# Fitting a nanobody to the helices of PatD

This site on PatD, a heterocyst frequency control protein from cyanobacteria, poses a mixed chemical problem. Its helices expose methionine, leucine and phenylalanine among glutamines and charged residues, so a binder must cover greasy surface without leaving buried polar groups unpaired. Every verdict on binding here comes from a predicted interface score, and the structures are likewise computed, not measured.

Target sequence: MLSRYQQRYQEFAQLLEGLQLQAANSVLAGGKLRQSVQQAQQFFGQQLLTLDSSDLSPVQEAQIRAYQTEISKQLQLLGMDVRFLQAARAQATATNRQTQLKSRIETLLSYCNTIVELA

Starting nanobody: QVQLQESGGGLVQAGGSLRLSCAASGSISSFQYMDWDRQAPGKQRELVATINSLGVTRYADSVKGRFTISRDNAKNTVYLQMNSLKPEDTAVYYCNAIKSLGGGGEEEYWGQGTQVTVSS

Here is the predicted structure of the unmutated complex.
């Protein structure tokens, strides 16, 4: 039986995996990628930061809160990656910014998996 | 519908400074992103600075350390402080804003631009 933290962070990981697939597509529809990032940001703020932590040990809670802070930062930077990718005019610039976007999604997935392990 | 108006451009010597303003006709607190873009003659438009609703900023490498974007929600204005200006910074500078709509749509707003000319 998965904890409430494990279930919600696994749902978040599914959203991030969807973003990962969109980021791999070389033809980016501007609104869809930005919309998907917004959905991930909203899910984090509304469904993850609001989880009841009363069943966590003090050590678990401190560790999870540290990762939540990093996830929040990375989600804001992810939105900016999308804006810079959409503004790229040269192929080399677009490829570089797409690589940065993919790397950030992988970092987010890694943090998400770590929280699932800590809970 | 929100309108954006840039101001503060002009002629300046290399090494000088300018501050651009982008005044919005309505509240900017609901915009998820506000940007400064520039377009030099014969070149494509490029994003130089962005700021989100939480005040987090990001810059193009060509301006990092010299330009600072900021926002004042009370005045419905976004600023670009440009220091250590170079002739390569000569361009029309545009203000841009993104408002997210429910259901995944977006509205994008552009100003008319303000000319910045940096002489050697």
């Amino acid at each position: 039986m998965l904890s409430r933290y494990q279930q919600r962070y696994q749902e978040f990981a599914q959203l991030l995996e969807g973003l990962q697939l969109q980021a791999a597509n070389s033809v980016l529809a501007g609104g869809k990628l930005r919309q998907s990032v917004q959905q991930a940001q909203q899910f984090f703020g509304q469904q993850l930061l609001t989880l009841d932590s009363s069943d966590l040990s003090p050590v678990q809670e401190a560790q999870i809160r540290a990762y939540q802070t990093e996830i929040s930062k990375q989600l804001q930077l992810l939105g900016m990656d999308v804006r810079f990718l959409q503004a790229a005019r040269a192929q080399a610039t677009a490829t570089n910014r797409q690589t940065q976007l993919k790397s950030r999604i992988e970092t987010l997935l890694s943090y998400c998996n770590t929280i699932v392990e800590l809970a | 519908q929100v309108q954006l108006q840039e101001s503060g451009g002009g002629l300046v010597q290399a090494g000088g400074s300018l501050r651009l303003s982008c005044a919005a006709s309505g509240s900017i607190s609901s915009f998820q992103y506000m940007d400064w873009d520039r377009q030099a003659p014969g070149k494509q438009r490029e994003l130089v600075a962005t700021i989100n609703s939480l005040g987090v900023t990001r810059y193009a490498d060509s301006v990092k350390g010299r330009f600072t974007i900021s926002r004042d929600n009370a005045k419905n204005t976004v600023y670009l402080q440009m220091n250590s200006l170079k002739p390569e910074d000569t361009a029309v500078y545009y203000c841009n804003a993104i408002k997210s709509l429910g259901g995944g749509g977006e509205e994008e707003y552009w100003g008319q631009g303000t000319q910045v000319t940096v002489s050697s």

Numbering is sequential along each chain, with no antibody scheme. A script chooses the mutations, all on the binder, and applies them to the best design so far.

## V56->N and S100->A

In CDR2, V56 rests against target M80, while S100 in CDR3 hydrogen-bonds to target Q38. The candidate ranks lower than the start and is dropped. It has no reliable placement on the target. A polar amide beside methionine or the missing hydroxyl could be responsible.

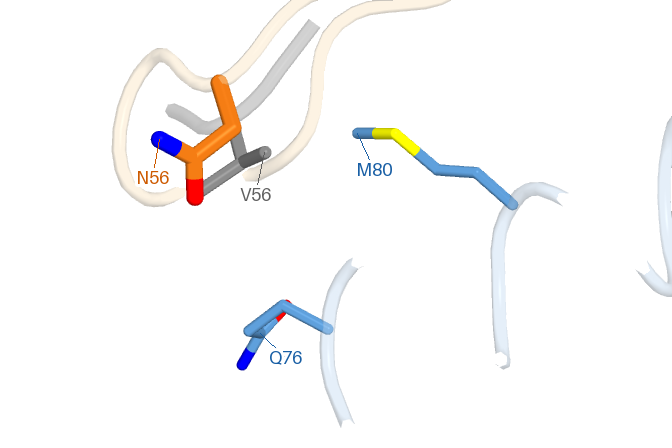
V56->N beside target Q76 and M80, with the old side chain gray, the new one orange and target residues blue. The close-ups each come from a single predicted structure, whose polar contacts are dashed; some don't hold up in repeat predictions, and the text doesn't count them.

## Y59->W and G104->Y

Y59 in CDR2 only grazes target F84, as G104 in CDR3 does target Q35. The ranking hardly moves, so the start is retained. Both new rings remain just as peripheral, which suggests that the extra bulk finds little to cover.

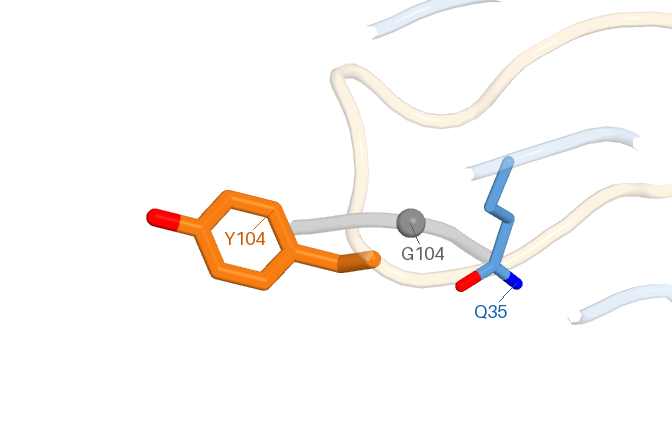
G104->Y near target Q35.

## D35->F

D35 in CDR1 forms a salt bridge with target R83. Phenylalanine brings a predicted loss and is discarded. The modelled complex is too uncertain to read, but removing the arginine's countercharge is a likely cause.

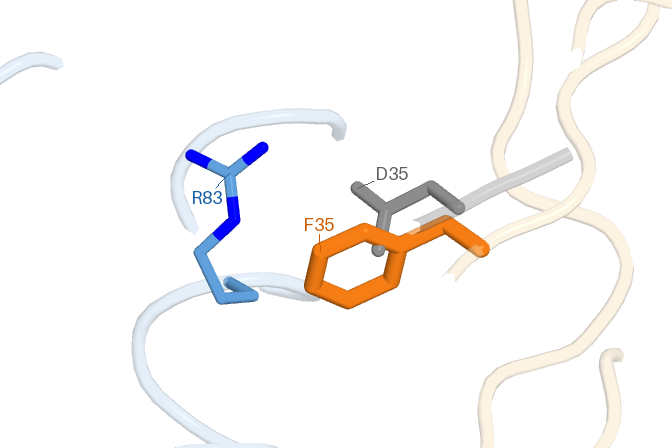
D35->F beside target R83.

## T57->W and I98->Q

T57 in CDR2 skims target M80, and I98 in CDR3 lies against target R83. This candidate is about level with the start, which stays. W57 remains marginal. Q98 hydrogen-bonds to R83 while binder N96 loses its own bond there, so the exchange may cancel out.

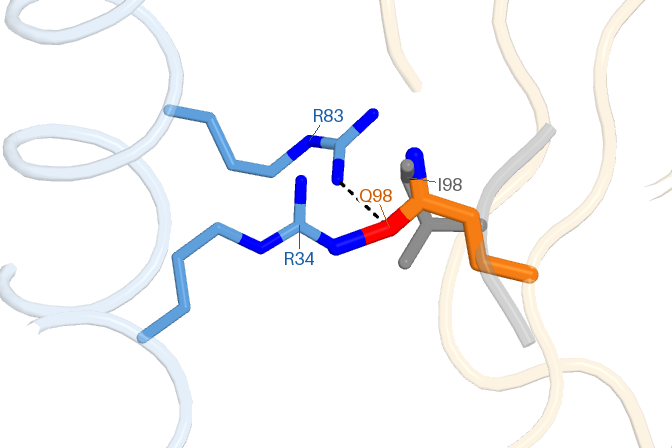
I98->Q with target R34 and R83.

## I98->Q and G104->T

I98 again gives up its packing against target R83, this time alongside G104, at the fringe of target Q35. Predicted binding is essentially unchanged, and neither mutation is kept. Q98 bonds to R83, and T104 finds no lasting partner. Binder N96 keeps its bond here, so a simpler reading is that glutamine and isoleucine serve about equally well.

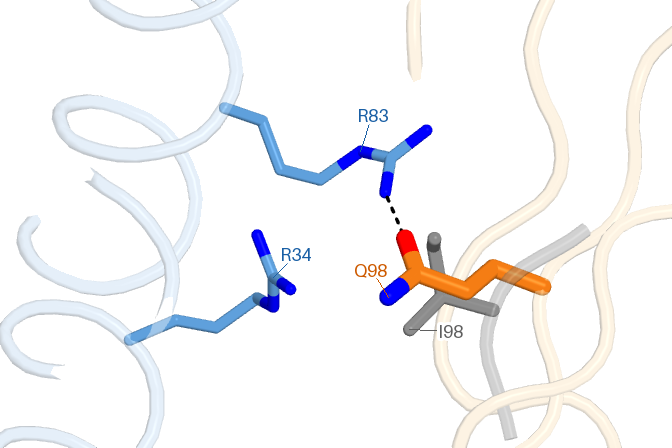
Target R34 and R83 around I98->Q.

## N96->D

N96 in CDR3 hydrogen-bonds to target R83. Aspartate ranks about the same and is not adopted. It does form a salt bridge, but R83 already pairs with binder D35, and further attraction may only repay the cost of stripping water from another charge.

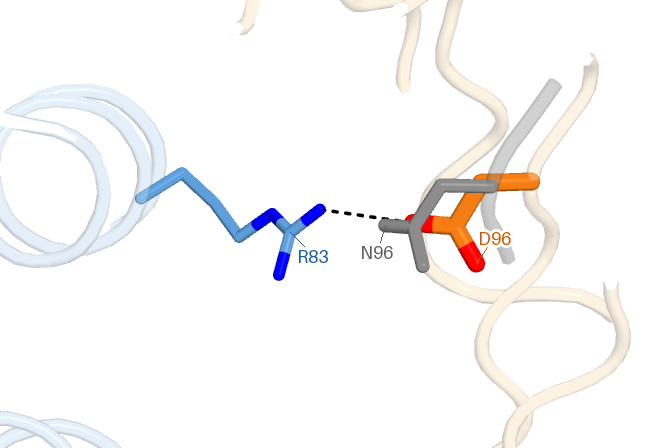
N96->D beside target R83.

## R58->H

R58 in CDR2 lies across target M80 and F84, pairs with target D81 and hydrogen-bonds to target Q100, despite the like charge of target R104 nearby. The candidate is inferior by the score and is set aside. No dependable binding geometry emerges. Histidine, shorter and mostly neutral, probably cannot both cover the nonpolar patch and satisfy the acid.

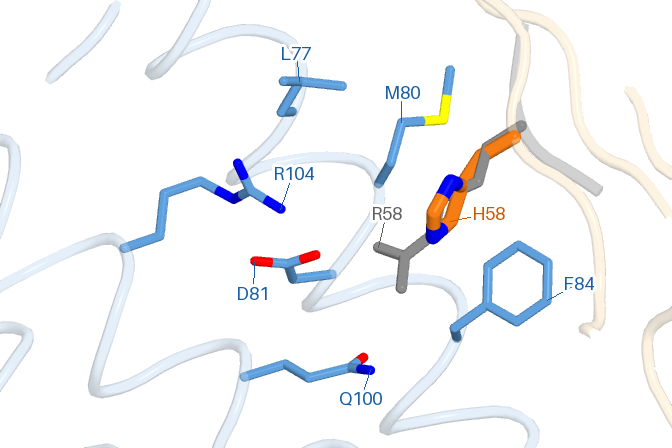
R58->H among target M80, D81, F84, Q100 and R104.

## N52->S and G104->A

N52 in CDR2 hydrogen-bonds to target Q76 and touches target M80, while G104 brushes target Q35. The pair yields a predicted gain and becomes the best design so far. S52 sits against Q76, and A104 has no persistent contact. Elsewhere, binder Y33 gains a hydrogen bond to target Q41, and binder V56 reaches target L77. The smaller serine may let its neighbours settle closer, though neither mutation is tested alone.

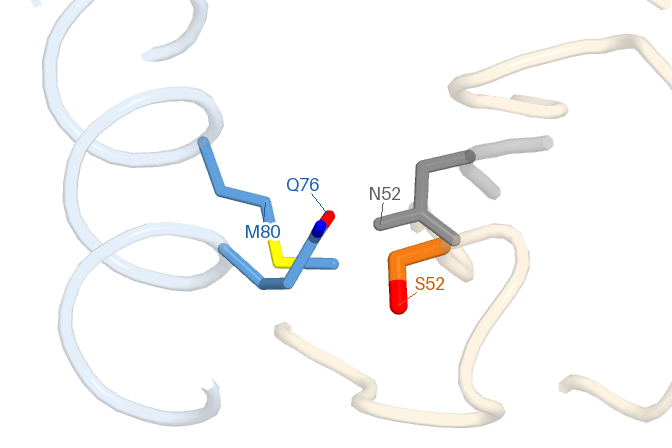
N52->S beside target Q76 and M80.

## S52->K and R58->K

S52 touches target Q76, and R58 spans target M80, F84, D81 and Q100. With both lysines, the nanobody is predicted to bind far worse, and neither is kept. Its position on PatD is unresolved. K52 may be too long for its space, while K58 preserves the charge but lacks arginine's flat, multidirectional hydrogen-bonding tip.

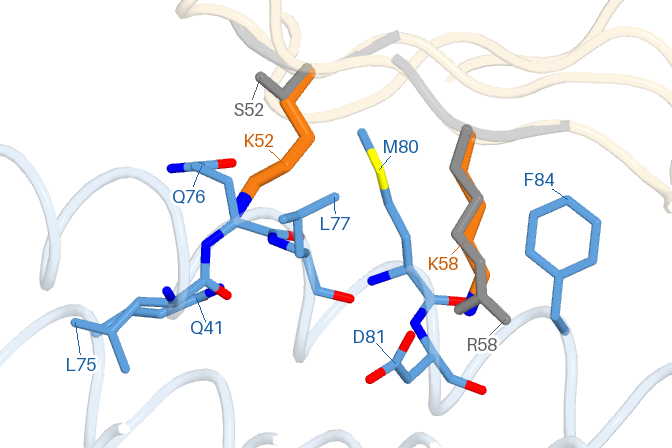
R58->K and S52->K laid onto the earlier design's pose, near target Q76, M80, D81 and F84.

## R58->F and E106->Y

Both old residues form salt bridges: R58 with target D81, and E106 in CDR3 with target R34. E106 also touches and hydrogen-bonds to target Q38. A large predicted loss follows, and the candidate is dropped. There is no trustworthy model of its contacts, but neutral rings cannot replace either charge pair, which plausibly explains the result.

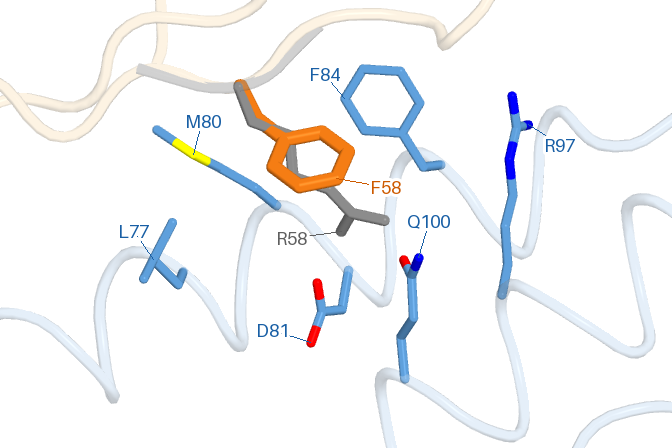
R58->F superimposed on the earlier design's pose, with target M80, D81, F84 and Q100.

## T57->A and I98->Y

T57 scarcely meets target M80, whereas I98 leans on target R83. The pair ranks lower and is not carried forward. The prediction leaves the docking uncertain. Tyrosine may crowd R83 where isoleucine and glutamine fit, although a cost from A57 cannot be excluded.

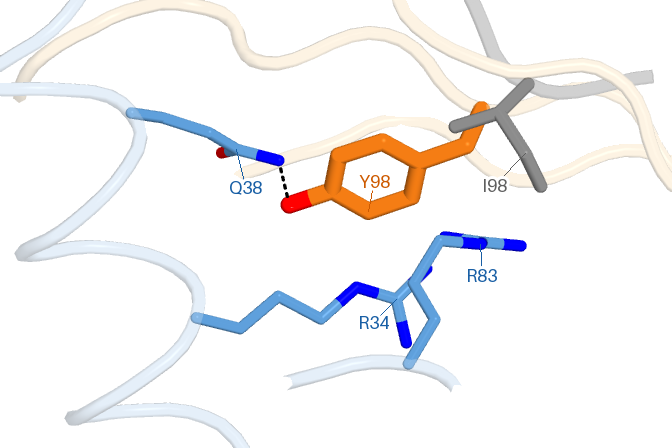
I98->Y with target R34, Q38 and R83.

## Y33->S and R58->I

Y33 in CDR1 covers target G79, M80 and R83, and hydrogen-bonds to target Q41 and the backbone of target Q76. R58 engages target M80, F84, D81 and Q100. By the score this candidate is far inferior, and it is discarded. No convincing complex forms in the model, probably because the shorter side chains surrender both packing and polar bonds.

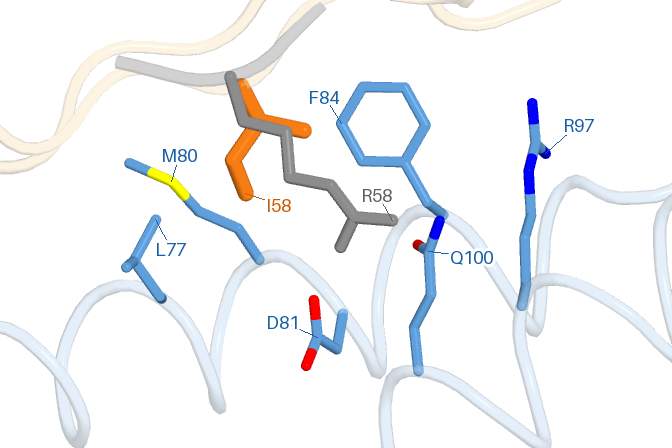
R58->I laid onto the earlier design's pose, beside target M80, D81, F84 and Q100.

## G102->P and E108->D

In CDR3, G102 grazes target Q42 and E108 forms a salt bridge with target R34. The result is a near tie, leaving the best design so far unchanged. P102 stays marginal, and D108 loses the bridge. Target Q38 trades its contacts with binder E106 for hydrogen bonds to the backbone of binder L101 and G105, so the loop appears to compensate.

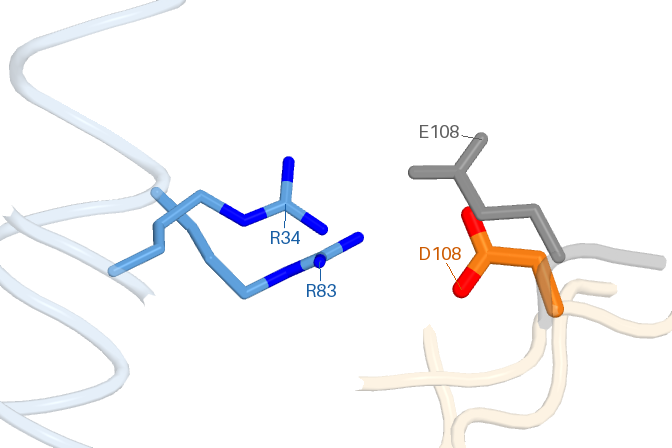
E108->D with target R34 and R83.

## V56->L

V56 lies against target L77 and M80. Leucine is predicted to bind better and is carried forward. It touches target K73 and L77, while target Q76 gains packing from binder Y33 and a hydrogen bond from binder S53. A longer hydrocarbon seems to suit this stretch of helix, consistent with the lower rank of the candidate carrying polar N56.

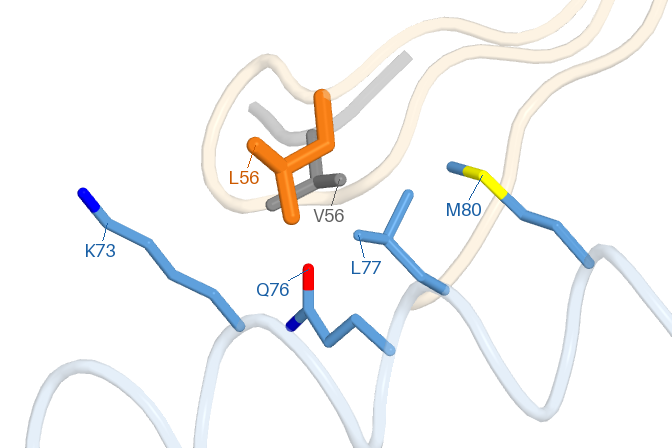
V56->L among target K73, Q76, L77 and M80.

## G102->P and G105->R

Both CDR3 glycines lightly brush target Q38, and G102 also approaches target Q42. This candidate ranks higher and becomes the best design so far. The new residues themselves hardly engage PatD. However, binder S100 and the backbone of binder L101 now hydrogen-bond to Q42, and binder A104 meets Q38, though binder E108 loses its bridge to target R34. Replacing flexible glycines may favor a useful loop shape, but neither mutation can take sole credit.

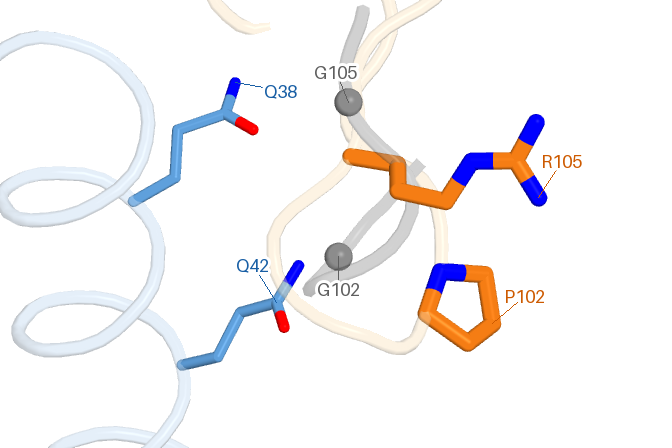
G102->P and G105->R near target Q38 and Q42.

## S52->V and T57->Y

S52 now hydrogen-bonds to target Q76 as well as touching it, and T57 skims target M80. The predicted loss is large, so both mutations are dropped. V52 contacts Q76 and M80 without the hydrogen bond, Y57 stays peripheral, and binder Y33 loses its bond to the Q76 backbone. A branched, nonpolar residue may disturb this polar cluster, though Y57 could contribute.

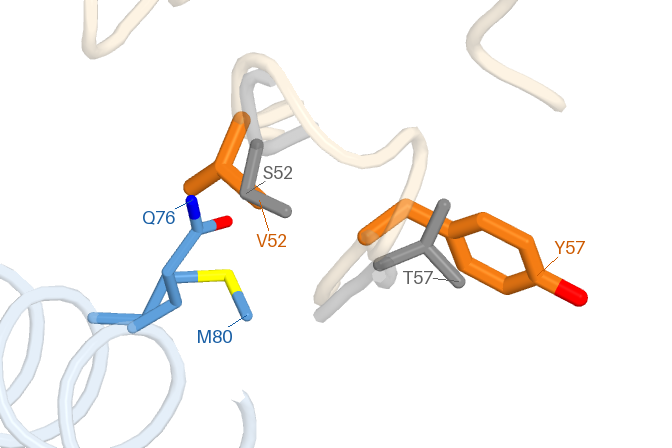
S52->V and T57->Y beside target Q76 and M80.

## L54->D and S100->A

L54 in CDR2 touches target Q76 and bonds to it through its own backbone, while S100 hydrogen-bonds to target Q42. The candidate is superior by the score, and both mutations are kept. D54 contacts Q76 and bonds through its side chain, while A100 only grazes target Q38 and Q42.

Binder Q32 gains a bond to Q38 and binder L56 reaches Q76, as binder S53 loses its bond to Q76 and binder E106 leaves Q38. A carboxylate is a good acceptor for glutamine's amide, which may explain the gain, but its effect is not isolated.

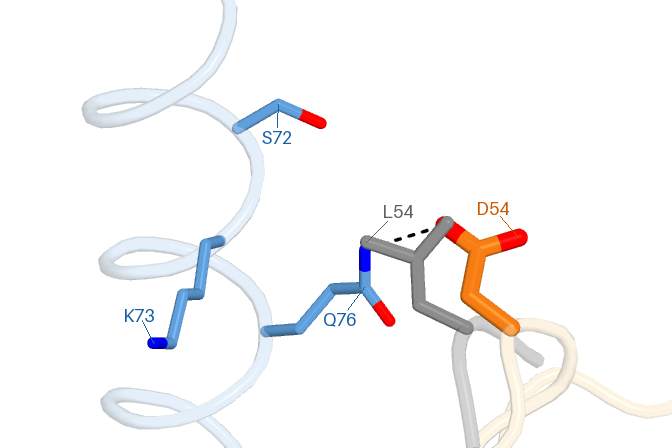
L54->D with target S72, K73 and Q76.

## R58->V and A104->S

R58 covers target L77, M80 and F84 and bonds to target D81 and Q100. A104 touches target Q38 and Q39, its backbone bonding to target Q42. The pair ranks far lower and is discarded. V58 retains only M80 and F84, and S104 loses Q38. Binder S52 gains contact with M80, and the backbone of binder Y59 bonds to target R97, but these apparently cannot offset the lost arginine contacts.

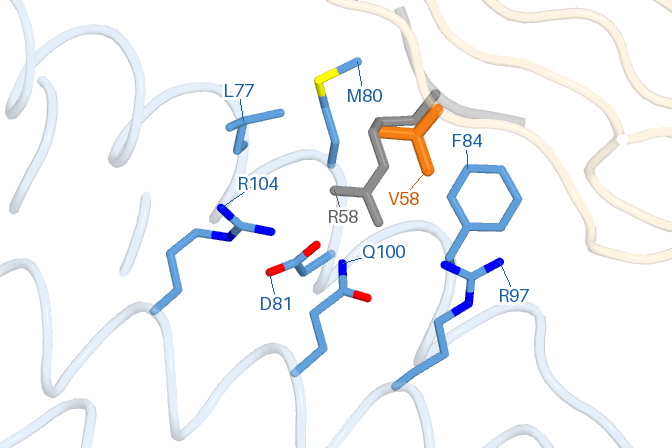
R58->V among target L77, M80, D81, F84, R97 and Q100.

## R58->P

Here R58 changes alone, from the same contacts with target L77, M80, F84, D81 and Q100. Proline is predicted to bind far worse and is not kept. It still touches M80 and F84 but loses the rest. Covering that patch seems insufficient without arginine's reach and polar tip, and proline may also strain the backbone.

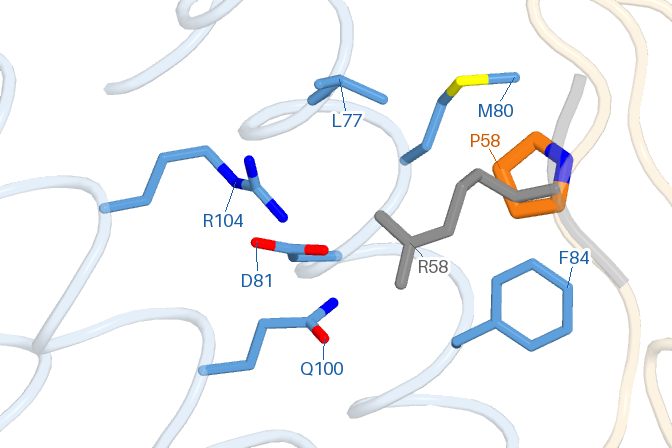
R58->P among target L77, M80, D81, F84 and Q100.

## The resulting design

The overall best is the candidate that adds L54->D and S100->A to N52->S, G104->A, V56->L, G102->P and G105->R. It ranks far higher than the start, and its interface is predicted with confidence.

Final nanobody: QVQLQESGGGLVQAGGSLRLSCAASGSISSFQYMDWDRQAPGKQRELVATISSDGLTRYADSVKGRFTISRDNAKNTVYLQMNSLKPEDTAVYYCNAIKALPGAREEEYWGQGTQVTVSS

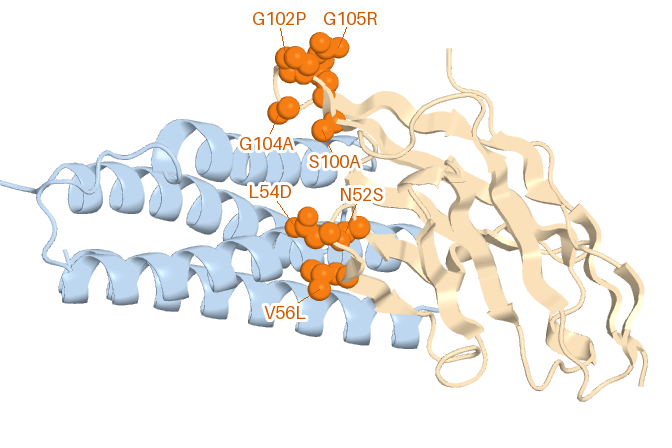
The final complex, with PatD pale blue, the nanobody pale orange and side chains that differ from the start as orange spheres.

## What PatD wants from a binder

The predictions favor arginine at binder position 58, covering target L77, M80 and F84 while reaching target D81 and Q100. Binder Y33 similarly combines packing with hydrogen bonds, and binder L47 and T50 add cover over F84. Target R83 is served by an acid at binder position 35, supported by binder N96 and I98, where aspartate and glutamine respectively appear tolerated.

Around target Q76 and L77, the favored CDR2 has small, polar serine at 52, aspartate at 54 and leucine at 56. Target Q38, Q39 and Q42 are met by binder Q32 and a less glycine-rich CDR3, through the backbone of L101 and both the backbone and packing of A104. Of the retained mutations, only V56->L is tested alone.

The predictions argue against replacing binder R58 or putting a nonpolar ring in place of binder D35. Paired mutations also caution, less directly, against lysine or valine at binder position 52, asparagine at 56, tyrosine at 98 or 106, and serine at 33. Extra aromatic bulk at binder positions 57, 59 and 104 brings no predicted gain in the combinations tried.